# Shaping a minibinder for CheW

An arginine on an exposed strand marks this site, offering a binder both a charged side chain and backbone to pair with. It belongs to the target, the chemotaxis protein CheW from Roseovarius. The 63-residue minibinder meets the site mainly through its first helix and fourth strand.

Target sequence: MTKDLNRSAKTLTVVALRLGERIFAIETSAVLEILSPIPVTRVPHGGAFAQGVINVRGGVVPLADLRVIFSIPTPPVDENTRVLVLQMPIENELITVGVSADEVREVVTIDCDRIEPLPPTGTIWPADYVRGLVQGPEGITILPDLNNIFAAHIATANAL

Starting binder: GLRVLNLKEHFFFVNRNARRTVKALENFLRSDDLTEFVEIDGEFVLEFVKHGGETYLTVYEIQ

Backbone model:
Amino acid sequence: MTKDLNRSAKTLTVVALRLGERIFAIETSAVLEILSPIPVTRVPHGGAFAQGVINVRGGVVPLADLRVIFSIPTPPVDENTRVLVLQMPIENELITVGVSADEVREVVTIDCDRIEPLPPTGTIWPADYVRGLVQGPEGITILPDLNNIFAAHIATANAL
Amino acid sequence: GLRVLNLKEHFFFVNRNARRTVKALENFLRSDDLTEFVEIDGEFVLEFVKHGGETYLTVYEIQ
Repeated sequence: MTKDLNRSAKTLTVVALRLGERIFAIETSAVLEILSPIPVTRVPHGGAFAQGVINVRGGVVPLADLRVIFSIPTPPVDENTRVLVLQMPIENELITVGVSADEVREVVTIDCDRIEPLPPTGTIWPADYVRGLVQGPEGITILPDLNNIFAAHIATANAL
Repeated sequence: GLRVLNLKEHFFFVNRNARRTVKALENFLRSDDLTEFVEIDGEFVLEFVKHGGETYLTVYEIQ
């Protein structure tokens, strides 16, 4: 009874995507567009994370691979492969970046009360890279912390 | 001399110069050249290379 007295549940609207065998979710507010794969101009010193740049409607956008961050093998490109063009603030600047996905699924609304923290042990992922986990109909859905991921990996990949 | 931008500098540069970079890339792709350098604002150089069926971009800061 008492837990139903406060019905103002906060929600999050996300697009679900598959990276390897994992389901991830990104806030729709960060997604500018979803595209079929386009030719990549490579960056010789970008490592596995910084795949290169792509031409999005007459402007280059850097392309990064979140699968590298989460230690997920990259499958071959196929008919389900997509690029999500994202925009987020990093270091007081609005940054546009593309990320590859093995499949883009449905837009769903997540009840924030159902988001669980990443366990402090037993995972190989830095806790700072995950906003939380949500049980979905197809198993655990991972909410990445895109700002922390990009900020950290841009800083740590200074070997260019 | 020329210093290769680190990854952070690269991401910010590409975002700030998106349309000029794509214009330079498209010009390079249409050409028969295997290598091209394009100066941006007296501060940066874009290096384009065709090698092994791939196209590469390196961004340098002019020091």

Every structure and every shift in binding described here is computed, not measured. Each variant is built on the running best, initially the starting binder. Residues are the binder's unless marked as the target's.

## 1. A18I

What does A18I do in the middle of the helix?

Result: It is predicted to weaken binding greatly. A18 lies against target G59 and V60, with a backbone hydrogen bond to the latter, and the variant cannot be placed reliably. Isoleucine branches right beside the backbone, which may prevent this close approach.

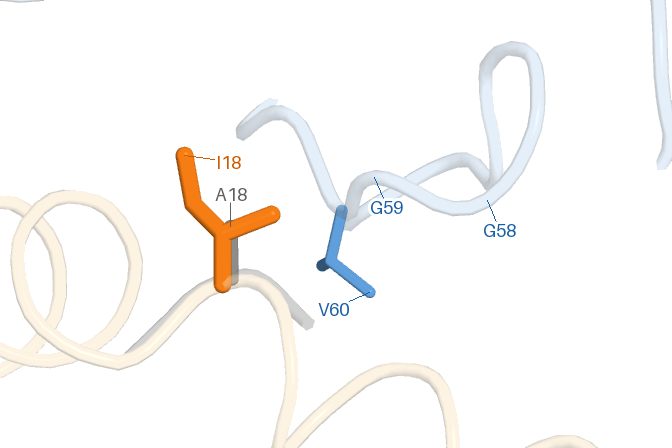
A18I near target G58, G59 and V60, with the old side chain gray, the new one orange and target residues blue. Each close-up shows one of several predicted models, with close polar atoms joined by dashes; the text counts only contacts that most of the models share.

## 2. T21I and L29K

How do T21I and L29K fare farther along the helix?

Result: A predicted gain makes this the running best. I21 keeps threonine's contact with target V60, plausibly as a better hydrophobic match, while K29 only grazes target T41. E26 loses its hydrogen bond to target N55. Neither change can take sole credit.

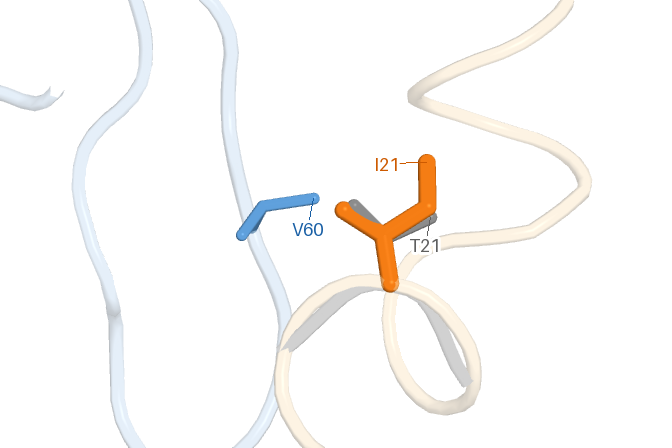
T21I beside target V60.

## 3. F11E, L25W and Y56I

What follows from combining F11E, L25W and Y56I?

Result: The predicted loss is large, and no dependable binding arrangement emerges. F11 had nestled among target A50, P62, V97, F150 and I154. Burying a charge there is probably costly, though the other changes may contribute.

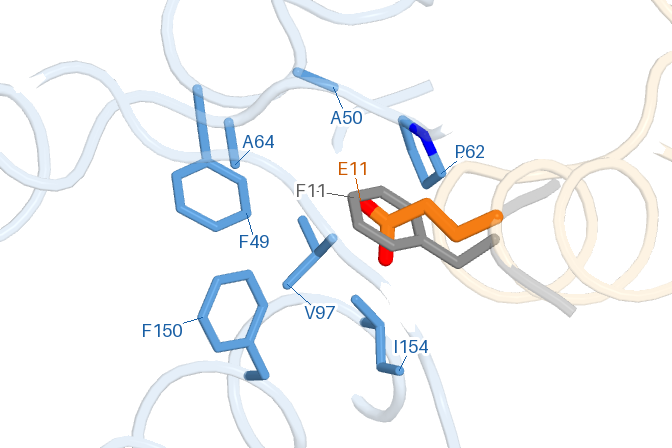
F11E, overlaid on the earlier pose, near target P62, V97, F150 and I154.

## 4. F12N

What happens when F12N makes a helix position polar?

Result: Binding is predicted to weaken. F12 rests on target E93 and I95, whereas asparagine keeps only the glutamate contact, probably leaving hydrophobic surface uncovered.

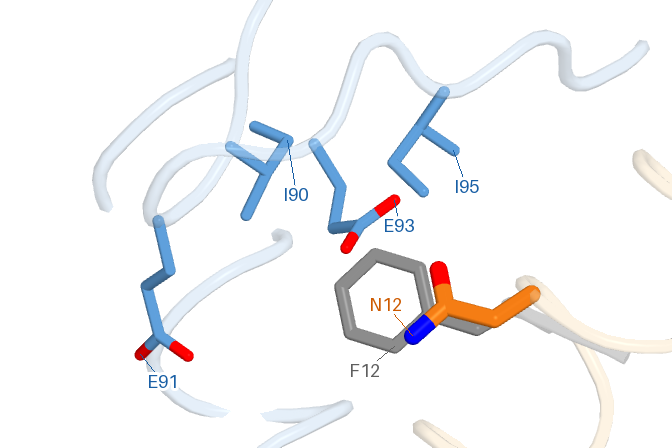
F12N near target E93 and I95.

## 5. R16W

How does R16W, trading charge for a ring, affect the helix?

Result: It brings a predicted loss. Arginine forms a salt bridge with target E93, which tryptophan merely brushes, so the bulky ring seems to offer nothing in return.

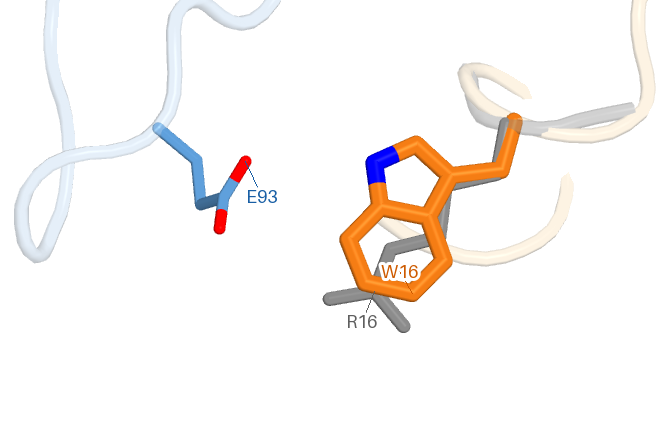
R16W beside target E93.

## 6. K29Y

What does K29Y do late in the helix?

Result: It is predicted to weaken binding. Both side chains only skim target T41, so the contacts leave this unexplained.

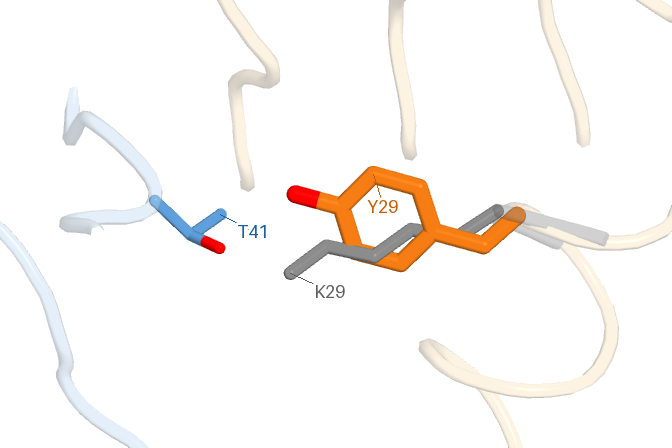
K29Y beside target T41.

## 7. N15S

What if N15S shortens a polar side chain in mid-helix?

Result: A large predicted loss follows. N15 fits against target I95 and T96 and hydrogen-bonds to the latter's backbone. Serine loses that bond and most of the packing, probably for lack of reach.

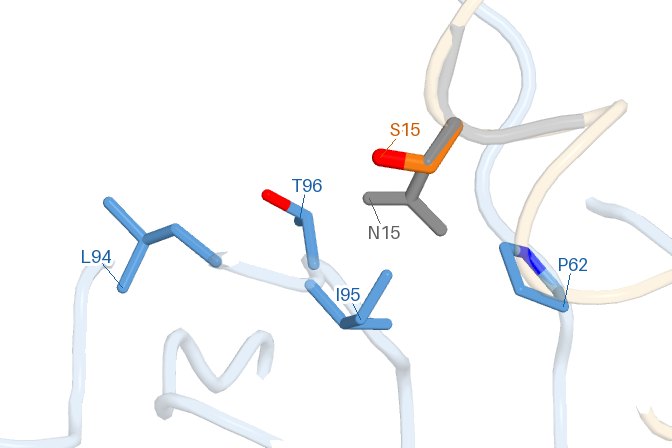
N15S near target L94, I95 and T96.

## 8. F12I and N15L

How do two aliphatic changes, F12I and N15L, fare together?

Result: They are predicted to weaken binding sharply, and the binder finds no convincing placement. Leucine cannot make the side-chain hydrogen bond to target T96, and losing the ring against target I95 may add to the cost.

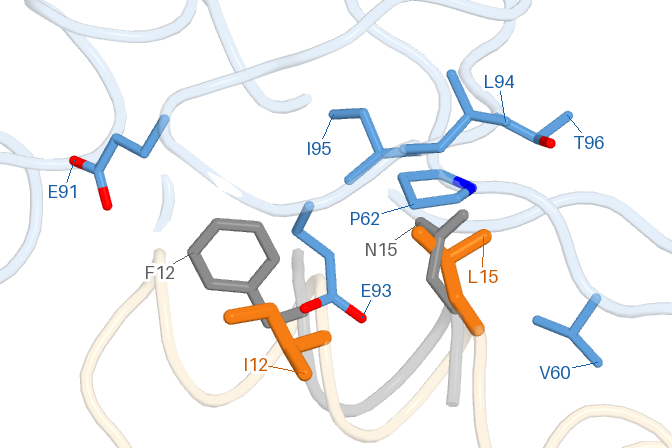
N15L and F12I near target E93, I95 and T96.

## 9. R19Q

What comes of removing a helix charge with R19Q?

Result: Predicted binding is about the same, and the change is not kept. Either residue makes only glancing contact with target G58 and G59.

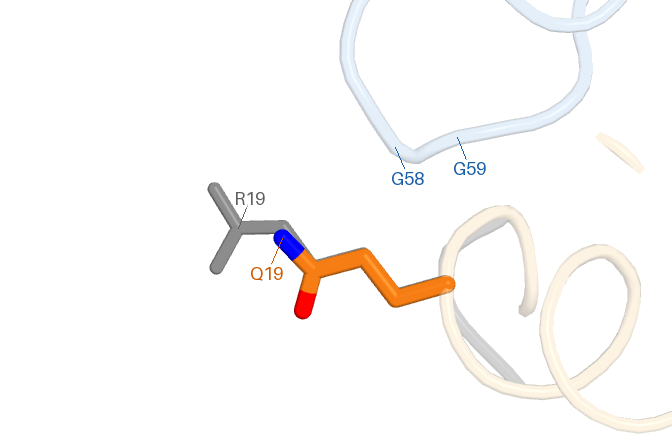
R19Q near target G58 and G59.

## 10. N6Q

What does N6Q do in the loop before the helix?

Result: Predicted binding holds level, so N6 stays. Glutamine reaches target N158 where asparagine had no consistent contact, but this peripheral touch appears to add little.

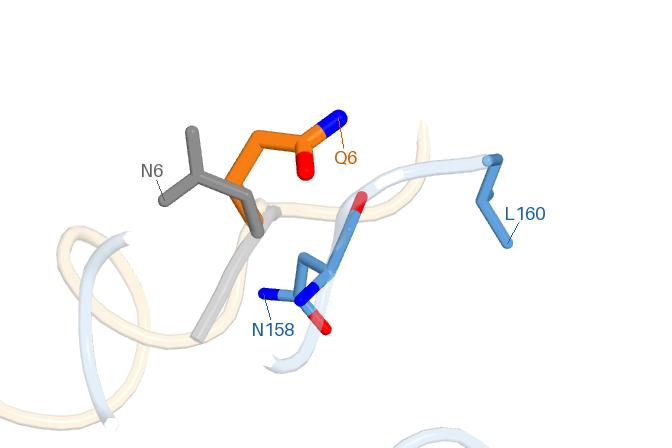
N6Q near target N158 and L160.

## 11. A18S, E54Y and Y56P

How does A18S combine with the strand changes E54Y and Y56P?

Result: The variant suffers a large predicted loss. S18 loses the backbone bond to target V60, while target R42 loses its salt bridge to E54 and its backbone bond to T55. Proline may distort the strand, but its share cannot be separated.

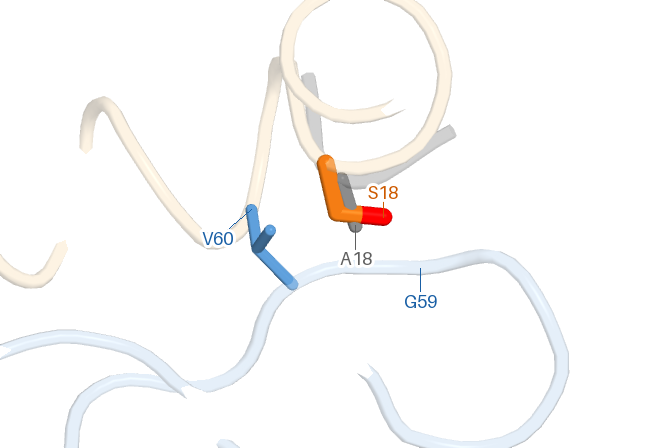
A18S beside target G59 and V60.

## 12. G1S, H10M and E61L

What about H10M in the helix, with G1S and E61L near the chain ends?

Result: The trio is predicted to strengthen binding and becomes the running best. Only position 10 contacts the target, at its V43, both before and after. Methionine may suit that nonpolar neighbour better, though the other changes could act through the fold.

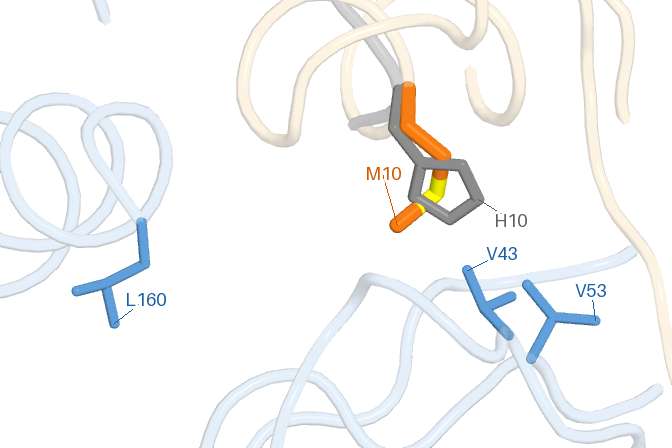
H10M near target V43 and V53.

## 13. V22A

What happens when V22A trims a helix side chain?

Result: This is a predicted gain and is carried forward. Valine touched target N55, G58, G59 and V60, while alanine touches only target G59, and A18 stops packing against target V60. A smaller residue may seat the helix more comfortably, although the contacts alone do not show why.

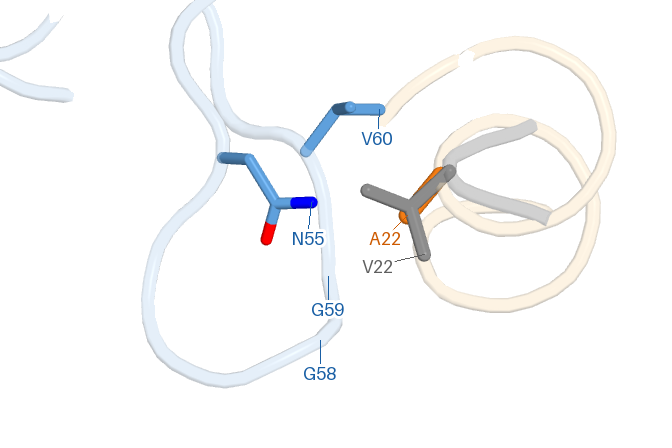
V22A near target N55, G58, G59 and V60.

## 14. F11Y and R16M

How do F11Y and R16M fare as a pair?

Result: Predicted binding hardly moves, and neither is kept. Tyrosine preserves the ring's hydrophobic contacts, while methionine gives up the salt bridge to target E93. Either that bridge is dispensable or the changes offset each other.

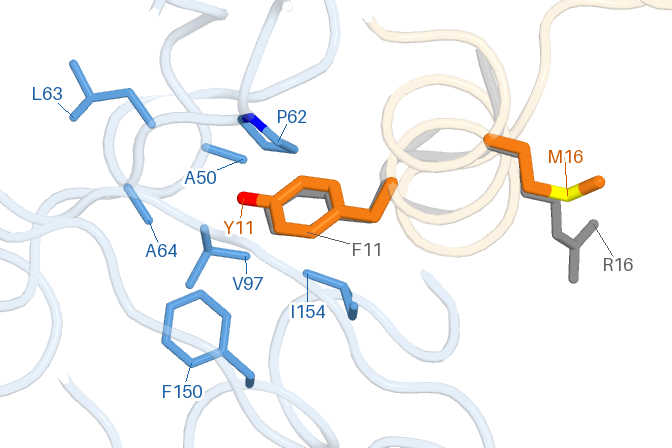
F11Y and R16M, with target P62, V97, F150 and I154.

## 15. R16M, E26D and L57H

What if R16M comes with E26D and L57H instead?

Result: Binding is predicted to weaken greatly. None of the new residues holds a target contact. The fourth strand loses its salt bridge and both backbone bonds to target R42, while L34, E36 and F37 gain contacts, suggesting that the binder shifts.

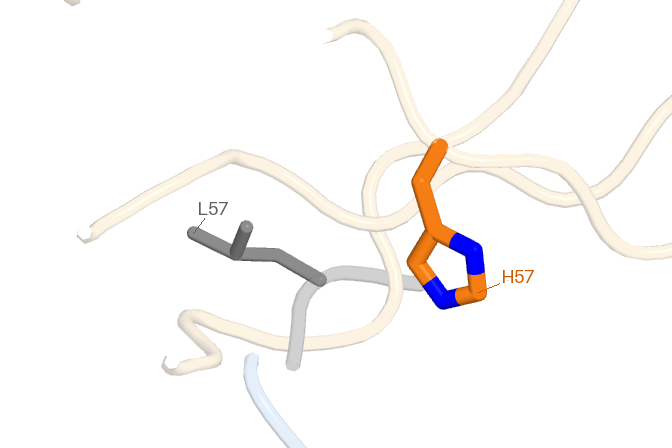
L57H, with the old binder overlaid on the new pose and no target residue close enough to draw.

## 16. K8E and L25F

What do K8E and L25F do toward opposite ends of the helix?

Result: Together they cause a large predicted loss. K8 paired with target E91, whereas E8 brings like charges together, despite a new hydrogen bond to target N158. Position 25 still rests on target T41. Repulsion is a likely cause, though not an isolated one.

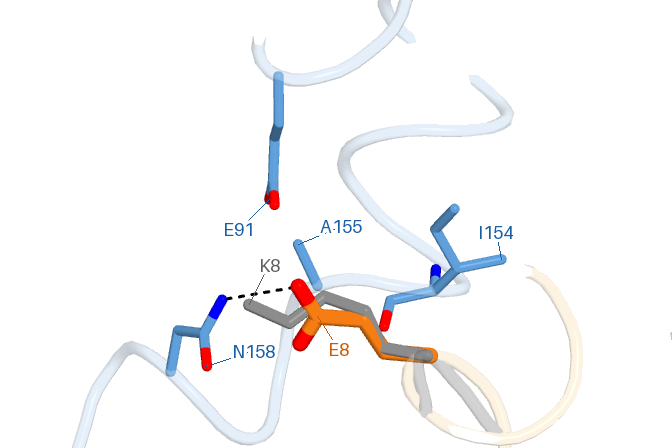
K8E near target E91, I154 and N158.

## 17. L25F, E26K and E54R

How does L25F fare alongside E26K and E54R?

Result: The combination is predicted to weaken binding. R54 puts a positive charge beside target R42 where a salt bridge had been, a plausible penalty. K26 loses a faint contact with target N55, and F25 stays against target T41.

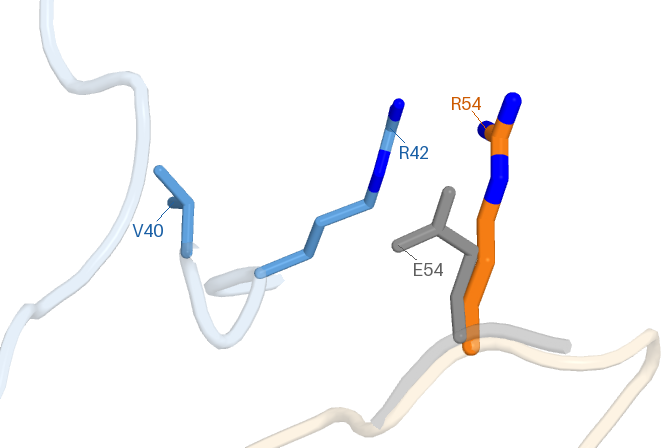
E54R near target V40 and R42.

## 18. L7V, E54V and Y56E

What follows from L7V in the helix plus E54V and Y56E in the strand?

Result: Predicted binding is essentially unchanged, so the running best stands. V7 trades target A50 for target G46, and E56 keeps only target P44. V54 touches target R42 without a salt bridge, suggesting that a neutral residue is tolerable here.

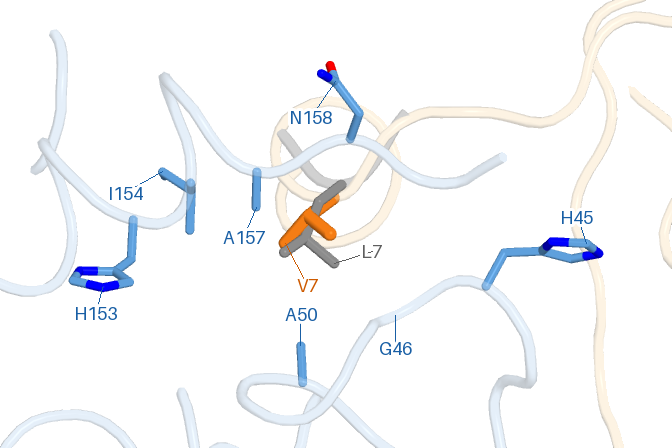
L7V near target G46, A50, I154 and A157.

## 19. K8M and A18F

What do the helix changes K8M and A18F do together?

Result: They give a predicted loss. M8 still touches target I154 but loses the bridge to target E91. F18 lies against target G59 and V60 with its backbone bond intact, so bulk alone seems not to explain the outcome of A18I.

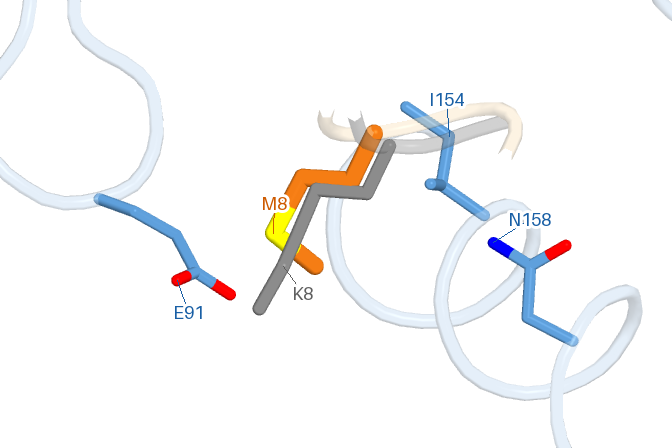
K8M near target E91 and I154.

## What this target wants

The best design is variant 13, carrying G1S, H10M, T21I, V22A, L29K and E61L. It shows a large predicted gain over the start, with a confidently modelled interface.

Final binder: SLRVLNLKEMFFFVNRNARRIAKALENFKRSDDLTEFVEIDGEFVLEFVKHGGETYLTVYLIQ

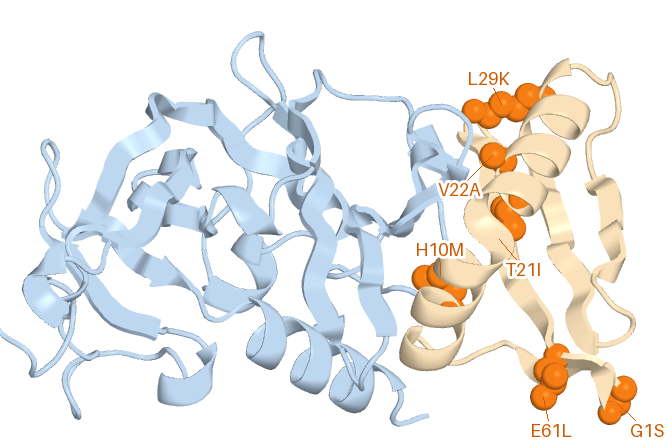
The final complex, with the target pale blue, the binder pale orange and side chains that differ from the start as orange spheres.

The predictions favor a helix with an aromatic ring at position 11 against target F150 and its neighbours, phenylalanine at 12 over target I95, and asparagine at 15 to reach the backbone of target T96. They favor alanine at 18 and 22, beside target G59. Hydrophobic residues at 10 and 21 and lysine at 8 also look suitable, though that evidence comes from combined changes.

In the fourth strand, the predictions favor keeping positions 55 and 57 paired with the backbone of target R42. They argue against proline in that strand, charge at 11, isoleucine at 18, tryptophan at 16, and like charges facing target E91 or R42.